# Mutating a nanobody against a Microvirga DUF6894 protein

Target, a DUF6894 domain-containing protein from Microvirga: MPLFFFHIRGVRQELSRDELGLEFPDVQTVYHETFCAARDIAIELTACGRSPRGCTIEVMNAAGELVFELPFSEALDHQIHHLLRRFLQ

Starting nanobody: QVQLQESGGGLVQAGGSLRLSCAASGSISSTNRMGWYRQAPGKEREFVAAITSSGRTLYADSVKGRFTISRDNAKNTVYLQMNSLKPEDTAVYYCAVKLNISGFLGYWGQGTQVTVSS

Structure prediction before any mutation:
Amino acid sequence: MPLFFFHIRGVRQELSRDELGLEFPDVQTVYHETFCAARDIAIELTACGRSPRGCTIEVMNAAGELVFELPFSEALDHQIHHLLRRFLQ
Amino acid sequence: QVQLQESGGGLVQAGGSLRLSCAASGSISSTNRMGWYRQAPGKEREFVAAITSSGRTLYADSVKGRFTISRDNAKNTVYLQMNSLKPEDTAVYYCAVKLNISGFLGYWGQGTQVTVSS
């Protein structure tokens, strides 16, 4: 299975560098898992005294190429929007 | 919920060896990363070693070649074989299980004391 690395970048500095990586079958699975994990990662960032809104998860492949990035503001806004739709319907 | 139980700590002379174990129990269908951290008095907790469910490993430079991490996925247990121990290795050693993909969110054990005398 392909190997992916999950770095967290703040506004002006790297907050976390993943030197170990994890294996996933494809990019669609990685994207889904990254999106689902955003709340939990945001909780940890807040515990470290950082606002998740200024941070981004960078997902890299083994060749060091950027596969995608996911700003926490986008992931959190989607979760709030999803919850509101559920309750309003 | 994950519960972690470390064992294998103790007092050892410099140059000696110890083997730490940490069993994870509870609702663990998969653990992406397991590892060891340590904290000496008056210092921040520092990374020692980590291992993925597929057996990929990472070591702190200060322990490379002396420490070996391994895991038994069937038992959800991680081991740390510590050889050629130095007084600088004296610390409380913590087992960690990281459940999210970034390694941020996880569980910690209560720690086991390792003391290396000169």
């Amino acid at each position: 299975m392909p190997l992916f690395f999950f770095h967290i970048r703040g506004v002006r500095q790297e907050l976390s560098r993943d030197e170990l990586g994890l294996e996933f079958p494809d990019v669609q699975t990685v994207y889904h898992e990254t999106f689902c994990a955003a709340r939990d990662i945001a909780i940890e960032l807040t515990a470290c005294g950082r606002s998740p809104r200024g941070c981004t998860i960078e997902v890299m492949n083994a060749a060091g190429e950027l596969v995608f990035e996911l700003p926490f503001s986008e992931a959190l806004d989607h979760q709030i929007h999803h919850l509101l739709r559920r309750f309003l319907q | 919920q994950v519960q972690l139980q470390e064992s294998g700590g103790g007092l050892v002379q410099a140059g000696g060896s110890l083997r730490l174990s940490c069993a994870a129990s509870g609702s663990i269908s998969s653990t992406n990363r397991m590892g060891w951290y340590r904290q000496a008095p008056g210092k921040e907790r520092e990374f020692v070693a980590a291992i993925t469910s597929s057996g990929r490993t990472l070591y702190a430079d200060s322990v490379k070649g002396r420490f070996t991490i391994s895991r038994d996925n069937a038992k959800n247990t991680v081991y740390l074989q510590m050889n050629s121990l130095k007084p600088e290795d004296t610390a409380v050693y913590y087992c960690a299980v990281k459940l999210n993909i970034s390694g941020f969110l996880g569980y910690w054990g209560q720690g086991t004391q390792v003391t290396v005398s000169s």

The target site combines strand residues (Leu3, Phe6, Ile8), a loop running through Ser16 to Phe24, and a helical face from Glu33 to Leu45. Initially, the binder's CDR1 and CDR2 mainly meet the loop, while CDR3 reaches the strands and helix.

All structures and effects on binding here are computed, not measured. Numbering is sequential along each chain, rather than by an antibody scheme. Mutations are always in the binder, and each mutant is made from and compared with the best design so far.

## Ile101Trp

Is Ile101Trp predicted to bind more strongly than the starting design?

Prediction: No, far weaker. Ile101 in CDR3 nestles among target Phe6, Leu22, Glu33, Thr34 and Ala37. The mutant has no reliable pose, suggesting that tryptophan is too bulky here.

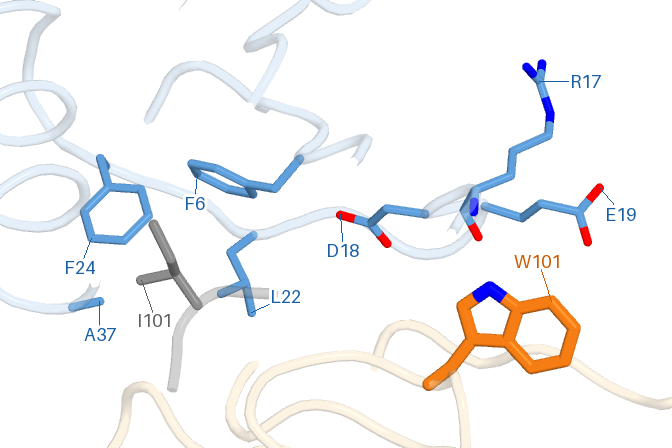
Ile101Trp overlaid on the earlier pose near target Phe6, Leu22 and Ala37, with the old side chain gray, the new orange and target residues blue. Each close-up shows one of several predicted models, with close polar atoms joined by dashes; the discussion ignores those that don't recur across predictions.

## Leu58Tyr + Ile101Phe + Ser102Thr

Do these mutations push predicted affinity up or down?

Prediction: Sharply down. Leu58 in CDR2 rests against target Glu19, and Ser102 grazes Phe6, Ile8 and Ile41. No convincing pose remains. Another ring at 101 may crowd the site, but the three effects cannot be separated.

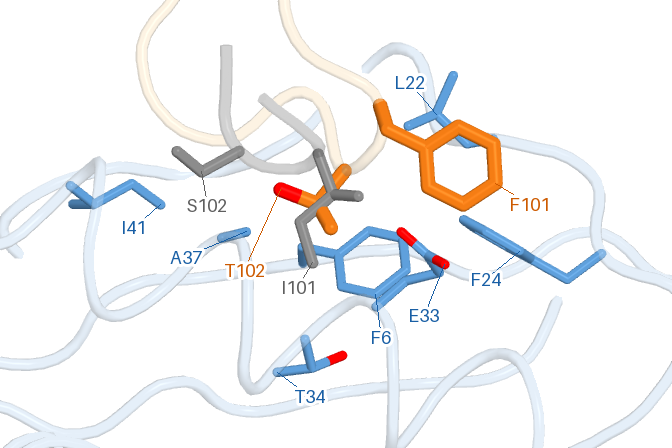
Ile101Phe and Ser102Thr with target Phe6, Ala37 and Ile41.

## Asn32Gln + Arg56Tyr + Phe104Leu

Does this combination improve predicted affinity?

Prediction: No, affinity drops steeply. Asn32 contacts target Leu22, Arg56 lies against Leu3 and hydrogen-bonds to Leu20's backbone, and Phe104 covers Ile8, Ser16 and Ile41. With all three CDRs altered and no dependable pose, the cause is unresolved.

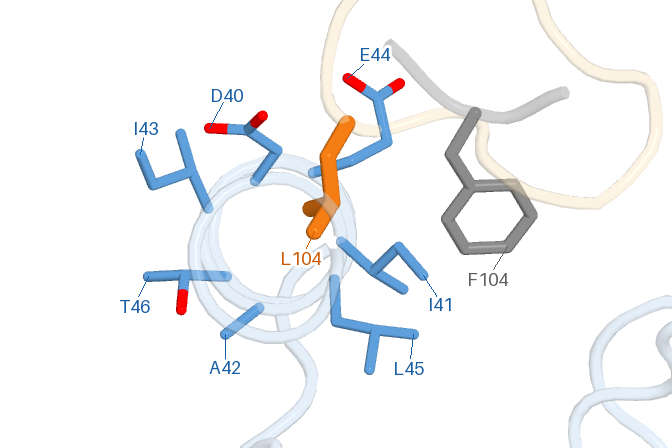
Phe104Leu overlaid on the earlier pose near target Ile41, Glu44 and Leu45.

## Thr52Trp + Thr57Met + Ser102Tyr

What is the likely effect of these three mutations?

Prediction: Likely a large loss in binding. Thr52 sits against target Leu20 and Leu22, while Thr57 and Ser102 make only glancing contact. All three grow, so crowding could explain why the mutant cannot be placed confidently.

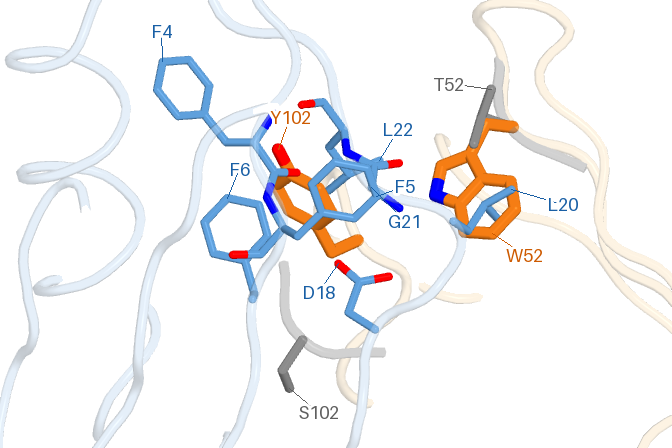
Ser102Tyr and Thr52Trp overlaid on the earlier pose near target Phe6, Leu20 and Leu22.

## Phe104Asn

How does Phe104Asn affect modelled affinity?

Prediction: Affinity decreases. The phenylalanine ring covers target Ile8, Ser16 and Ile41, whereas asparagine makes no lasting contact. A small polar amide probably cannot replace that broad nonpolar surface.

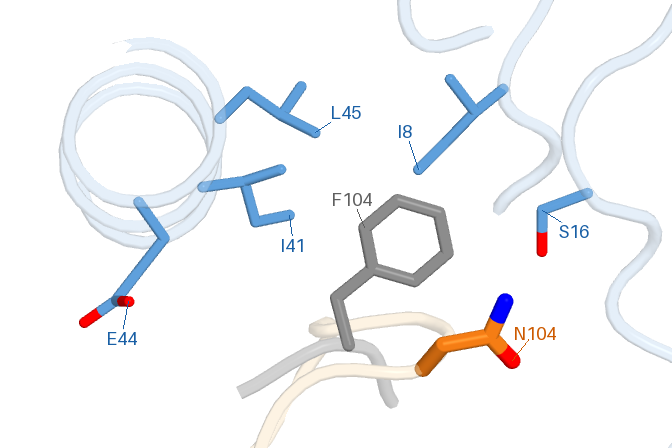
Phe104Asn with target Ile8, Ser16 and Ile41.

## Arg56Tyr + Thr57Tyr + Ser102Ile

If built, would this mutant be expected to beat the best design so far?

Prediction: Probably not; it would fall far short. Arg56, which bonds to target Leu20's backbone, and two lightly contacting residues all become more hydrophobic. No reliable pose emerges, and no single mutation can be blamed.

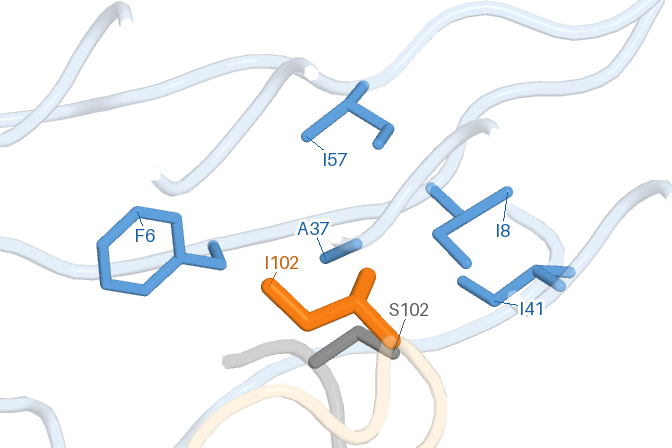
Ser102Ile with target Phe6, Ile8 and Ile41.

## Ile51Phe

Is Ile51Phe predicted to be a stronger binder?

Prediction: No, much weaker. Ile51 only brushes target Leu20, yet the mutant lacks a credible pose. This position usually faces a nanobody's core, so a ring might distort the base of CDR2.

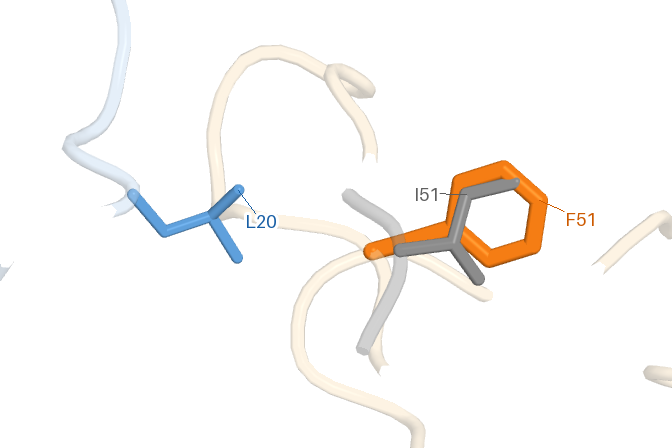
Ile51Phe overlaid on the earlier pose near target Leu20.

## Thr31Asn + Arg56Ser + Leu58Glu

Which way does this trio move predicted affinity?

Prediction: Up, and all three are carried forward. The pose shifts. Asn31 hydrogen-bonds to target Glu23's backbone, where threonine had no steady partner. Ser56 and Glu58 give up their predecessors' contacts and merely skim Glu23 and Leu3, respectively.

Binder Arg33 leaves Asp18 and Leu22 to take over Arg56's contacts with Leu3 and the Leu20 backbone. Framework Tyr37 gains a hydrogen bond to Glu19's backbone. The benefit may come from this rearrangement as a whole.

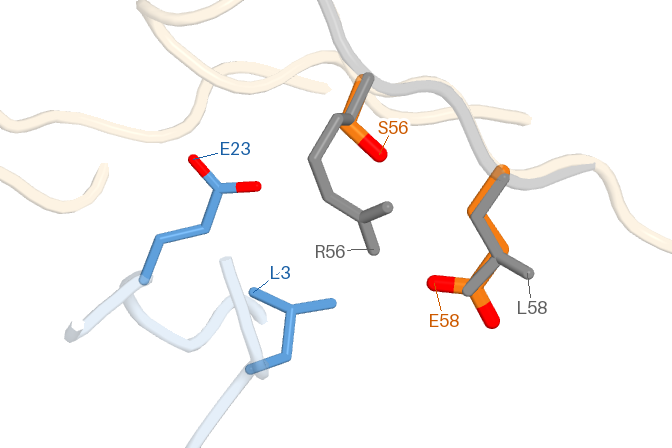
Arg56Ser and Leu58Glu near target Leu3 and Glu23, with the old binder overlaid on the new pose.

## Thr52Arg + Ala96Met + Ile101Gln

Is affinity expected to improve with these mutations?

Prediction: No, it falls sharply. In the shifted pose, Thr52 hydrogen-bonds to target Glu23, Ala96 meets Leu20, and Ile101 lies against Phe6, Phe24 and the helix. The mutant has no trustworthy pose; added bulk at 52 and 96 or polarity at 101 could be responsible.

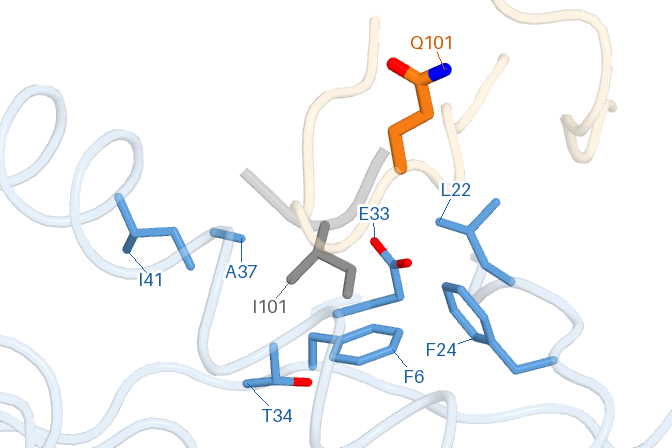
Ile101Gln overlaid on the earlier pose near target Phe6, Phe24 and Ala37.

## Ser54Thr

What is Ser54Thr likely to do?

Prediction: Likely no real change in binding, so serine stays. Both side chains hydrogen-bond to target Glu23, and threonine's extra methyl apparently adds little.

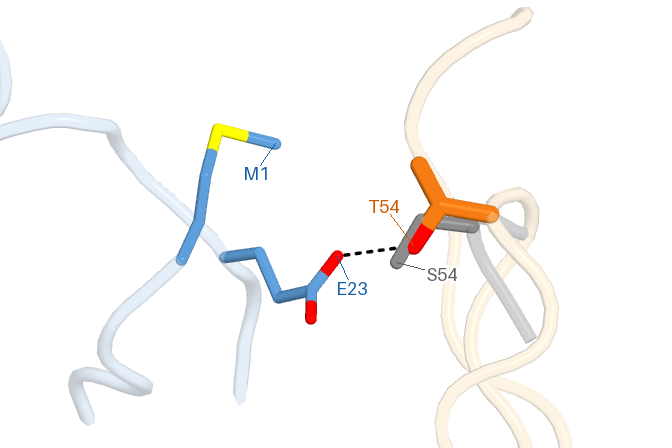
Ser54Thr with target Met1 and Glu23.

## Arg33Lys + Lys98Phe + Ser102Gly

How does modelled affinity respond to this combination?

Prediction: Affinity decreases greatly. Arg33 bonds to target Leu20's backbone, Lys98 in CDR3 forms a salt bridge with Asp18, and Ser102 touches Asp40. No dependable pose survives. Phenylalanine cannot form that bridge, though the other mutations may also contribute.

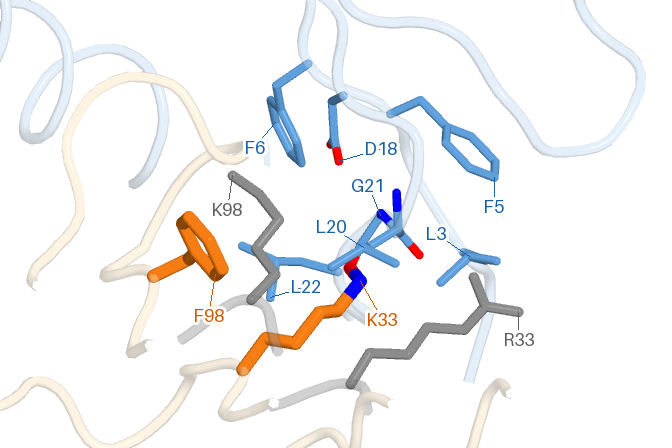
Lys98Phe and Arg33Lys with target Leu3, Asp18 and Leu20.

## Asn31Ile

Would Asn31Ile be expected to outdo the best design so far?

Prediction: Probably not; it would fall short. Isoleucine cannot reproduce the amide's hydrogen bond to target Glu23's backbone. Binder Trp108 gains contact with Leu20, but the Thr52 and Ser54 bonds to Glu23 and the Lys98 salt bridge disappear. Asn31 seems to steady this wider network.

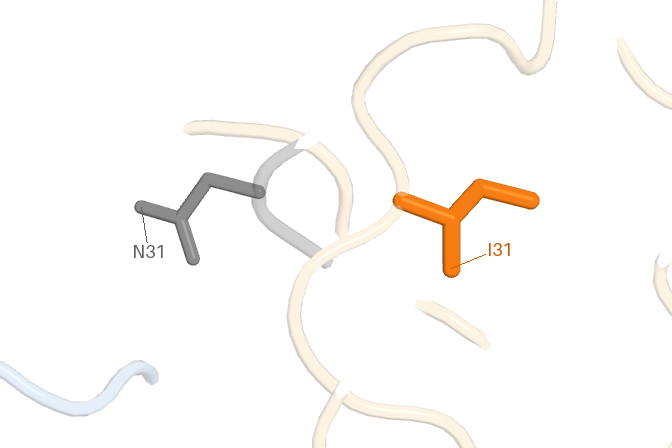
Asn31Ile, with the old binder overlaid on the new pose and no target residue close enough to draw.

## Leu99Val

Does Leu99Val make a stronger binder in the prediction?

Prediction: Yes, stronger, and it is kept. Either CDR3 residue only grazes target Leu22, and binder Phe104 loses its contact with Ser16. The contacts do not explain the gain.

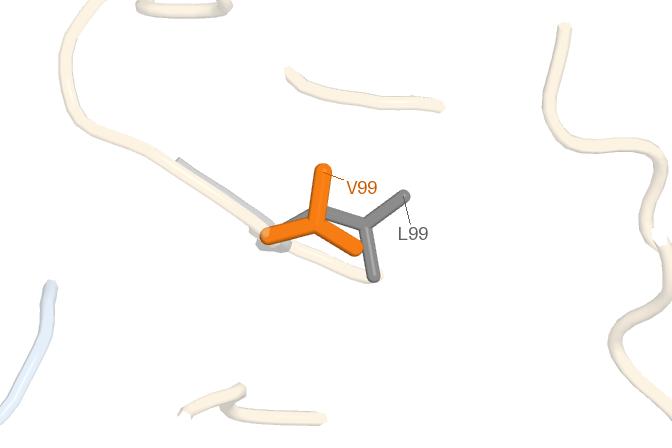
Leu99Val, with no target residue close enough to draw.

## Gly103Asn

Does Gly103Asn raise or lower predicted affinity?

Prediction: It raises it, and is kept. Glycine's backbone hydrogen bond to target Glu44 goes, and asparagine finds no steady partner, but Phe104 regains Ser16. The benefit may be indirect, through the shape of CDR3.

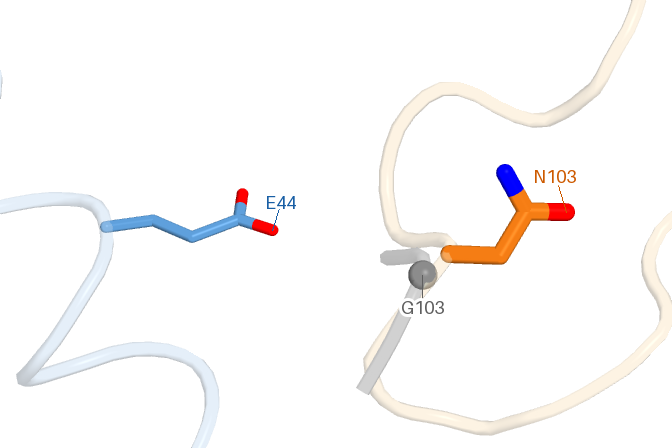
Gly103Asn with target Glu44.

## Ser102Thr

Does Ser102Thr improve computed affinity?

Prediction: No, affinity is steady, and serine stays. Threonine fits more closely against target Ala37 and Ile41, and Phe104 gains Phe6. However, Ile101 loses Thr34, Phe104 loses Ser16 and Trp108 loses Leu20, so the changes may cancel.

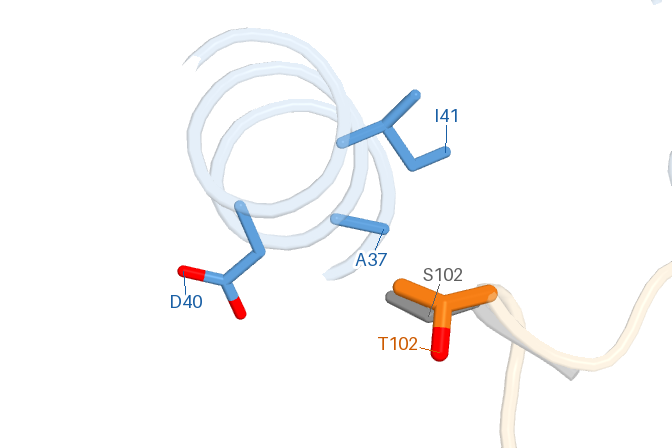
Ser102Thr with target Ala37, Asp40 and Ile41.

## Lys98Asp

What is the likely result of Lys98Asp?

Prediction: Likely a large loss in binding. Lysine lies along target Leu20, Gly21 and Leu22 and pairs with Asp18. The mutant has no reliable pose, plausibly because aspartate is too short for that packing and repels Asp18.

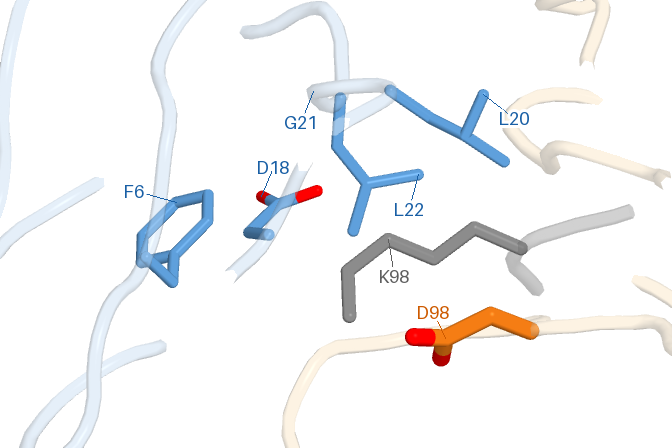
Lys98Asp with target Asp18, Leu20 and Leu22.

## Ser56Glu + Ile101Arg + Ser102Gly

What do these mutations do to modelled affinity?

Prediction: Affinity decreases. Glu56, like serine, skims target Glu23. Arg101 trades isoleucine's packing for glancing contact with Glu33 and Cys36, and Gly102 loses touch. Phe104 moves from Ile8 and Ser16 to Phe6. Charge in the nonpolar patch around 101 is a plausible cause, though not an isolated one.

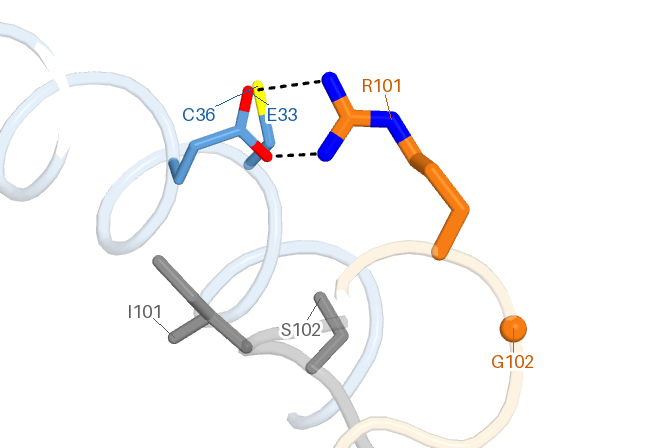
Ile101Arg and Ser102Gly near target Glu33 and Cys36, with the old binder overlaid on the new pose.

## Leu105Val

Would Leu105Val be expected to beat the best design so far?

Prediction: Probably not; it would bind less well. Leu105 in CDR3 lightly touches target Ser16 and Leu20, while valine reaches only Ser16. The shorter side chain may leave a gap, though so small a contact change is weak evidence.

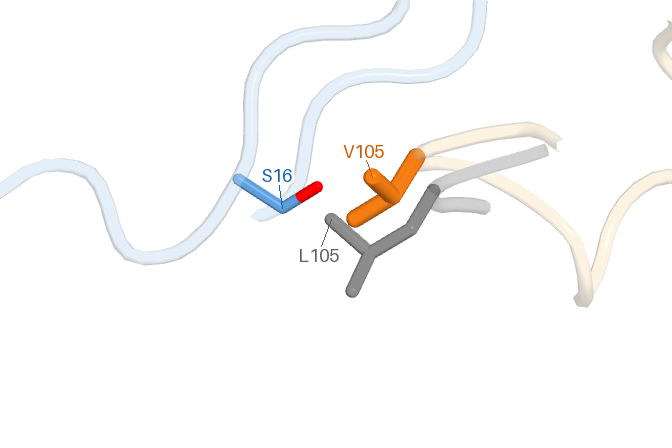
Leu105Val with target Ser16.

## Ser56Asp + Ile101Val + Phe104Tyr

Is this mutant predicted to bind more strongly?

Prediction: Yes, stronger, and all three are kept. Val101 retains target Phe6, Phe24, Glu33 and Ala37, losing Thr34. Tyr104 preserves the ring's contacts with Ile8, Ser16 and Ile41, and binder Ser102 settles against Ala37 and Asp40. Asp56 sits near the like-charged Glu23, which would ordinarily be unfavorable. CDR3 may fit better, but no one mutation can be credited.

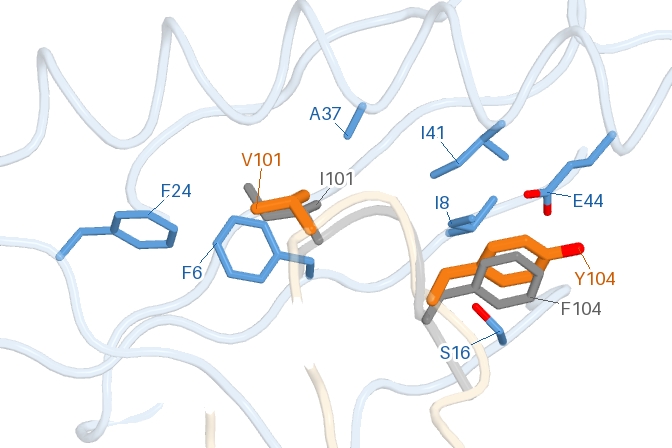
Ile101Val and Phe104Tyr with target Phe6, Ile8, Phe24 and Ile41.

## The resulting design

The best design overall carries Thr31Asn + Arg56Asp + Leu58Glu + Leu99Val + Ile101Val + Gly103Asn + Phe104Tyr. It is predicted to bind far better than the start, with a confidently modelled interface.

Final sequence: QVQLQESGGGLVQAGGSLRLSCAASGSISSNNRMGWYRQAPGKEREFVAAITSSGDTEYADSVKGRFTISRDNAKNTVYLQMNSLKPEDTAVYYCAVKVNVSNYLGYWGQGTQVTVSS

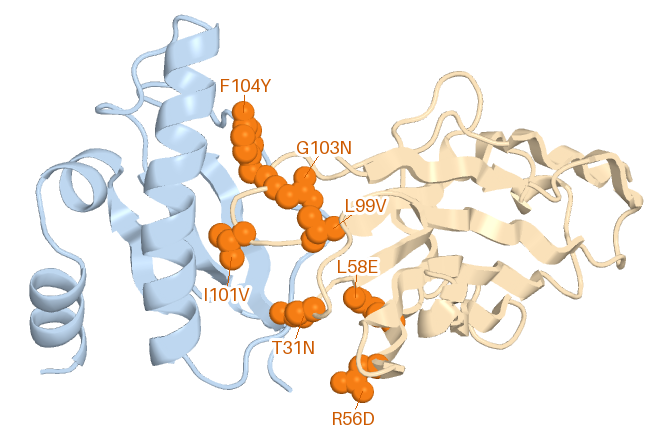
The final complex, with the target pale blue, the binder pale orange and side chains that differ from the start as orange spheres.

## What this target wants

Across the target's strands and helix, the predictions favor a compact aliphatic residue at binder position 101, serine or threonine at 102, and an aromatic ring at 104 over Ile8 and Ile41. Val99, Asn103 and Leu105 are also preferred despite little direct contact.

Along the acidic loop, they favor hydrogen-bond donors and positive charge. Asn31 and small hydroxyl side chains at 52 and 54 hold target Glu23, Arg33 bonds to Leu20's backbone, and Lys98 pairs with Asp18. Framework Tyr37 and Arg45 engage Glu19, and Ala96 meets Leu20, though these three are not tested singly.

The predictions argue against tryptophan at 101, phenylalanine at 51, isoleucine at 31, aspartate at 98 and asparagine at 104. Bulk at 52 and other large or polar residues at 101 also look risky, but that evidence comes only from combined mutations.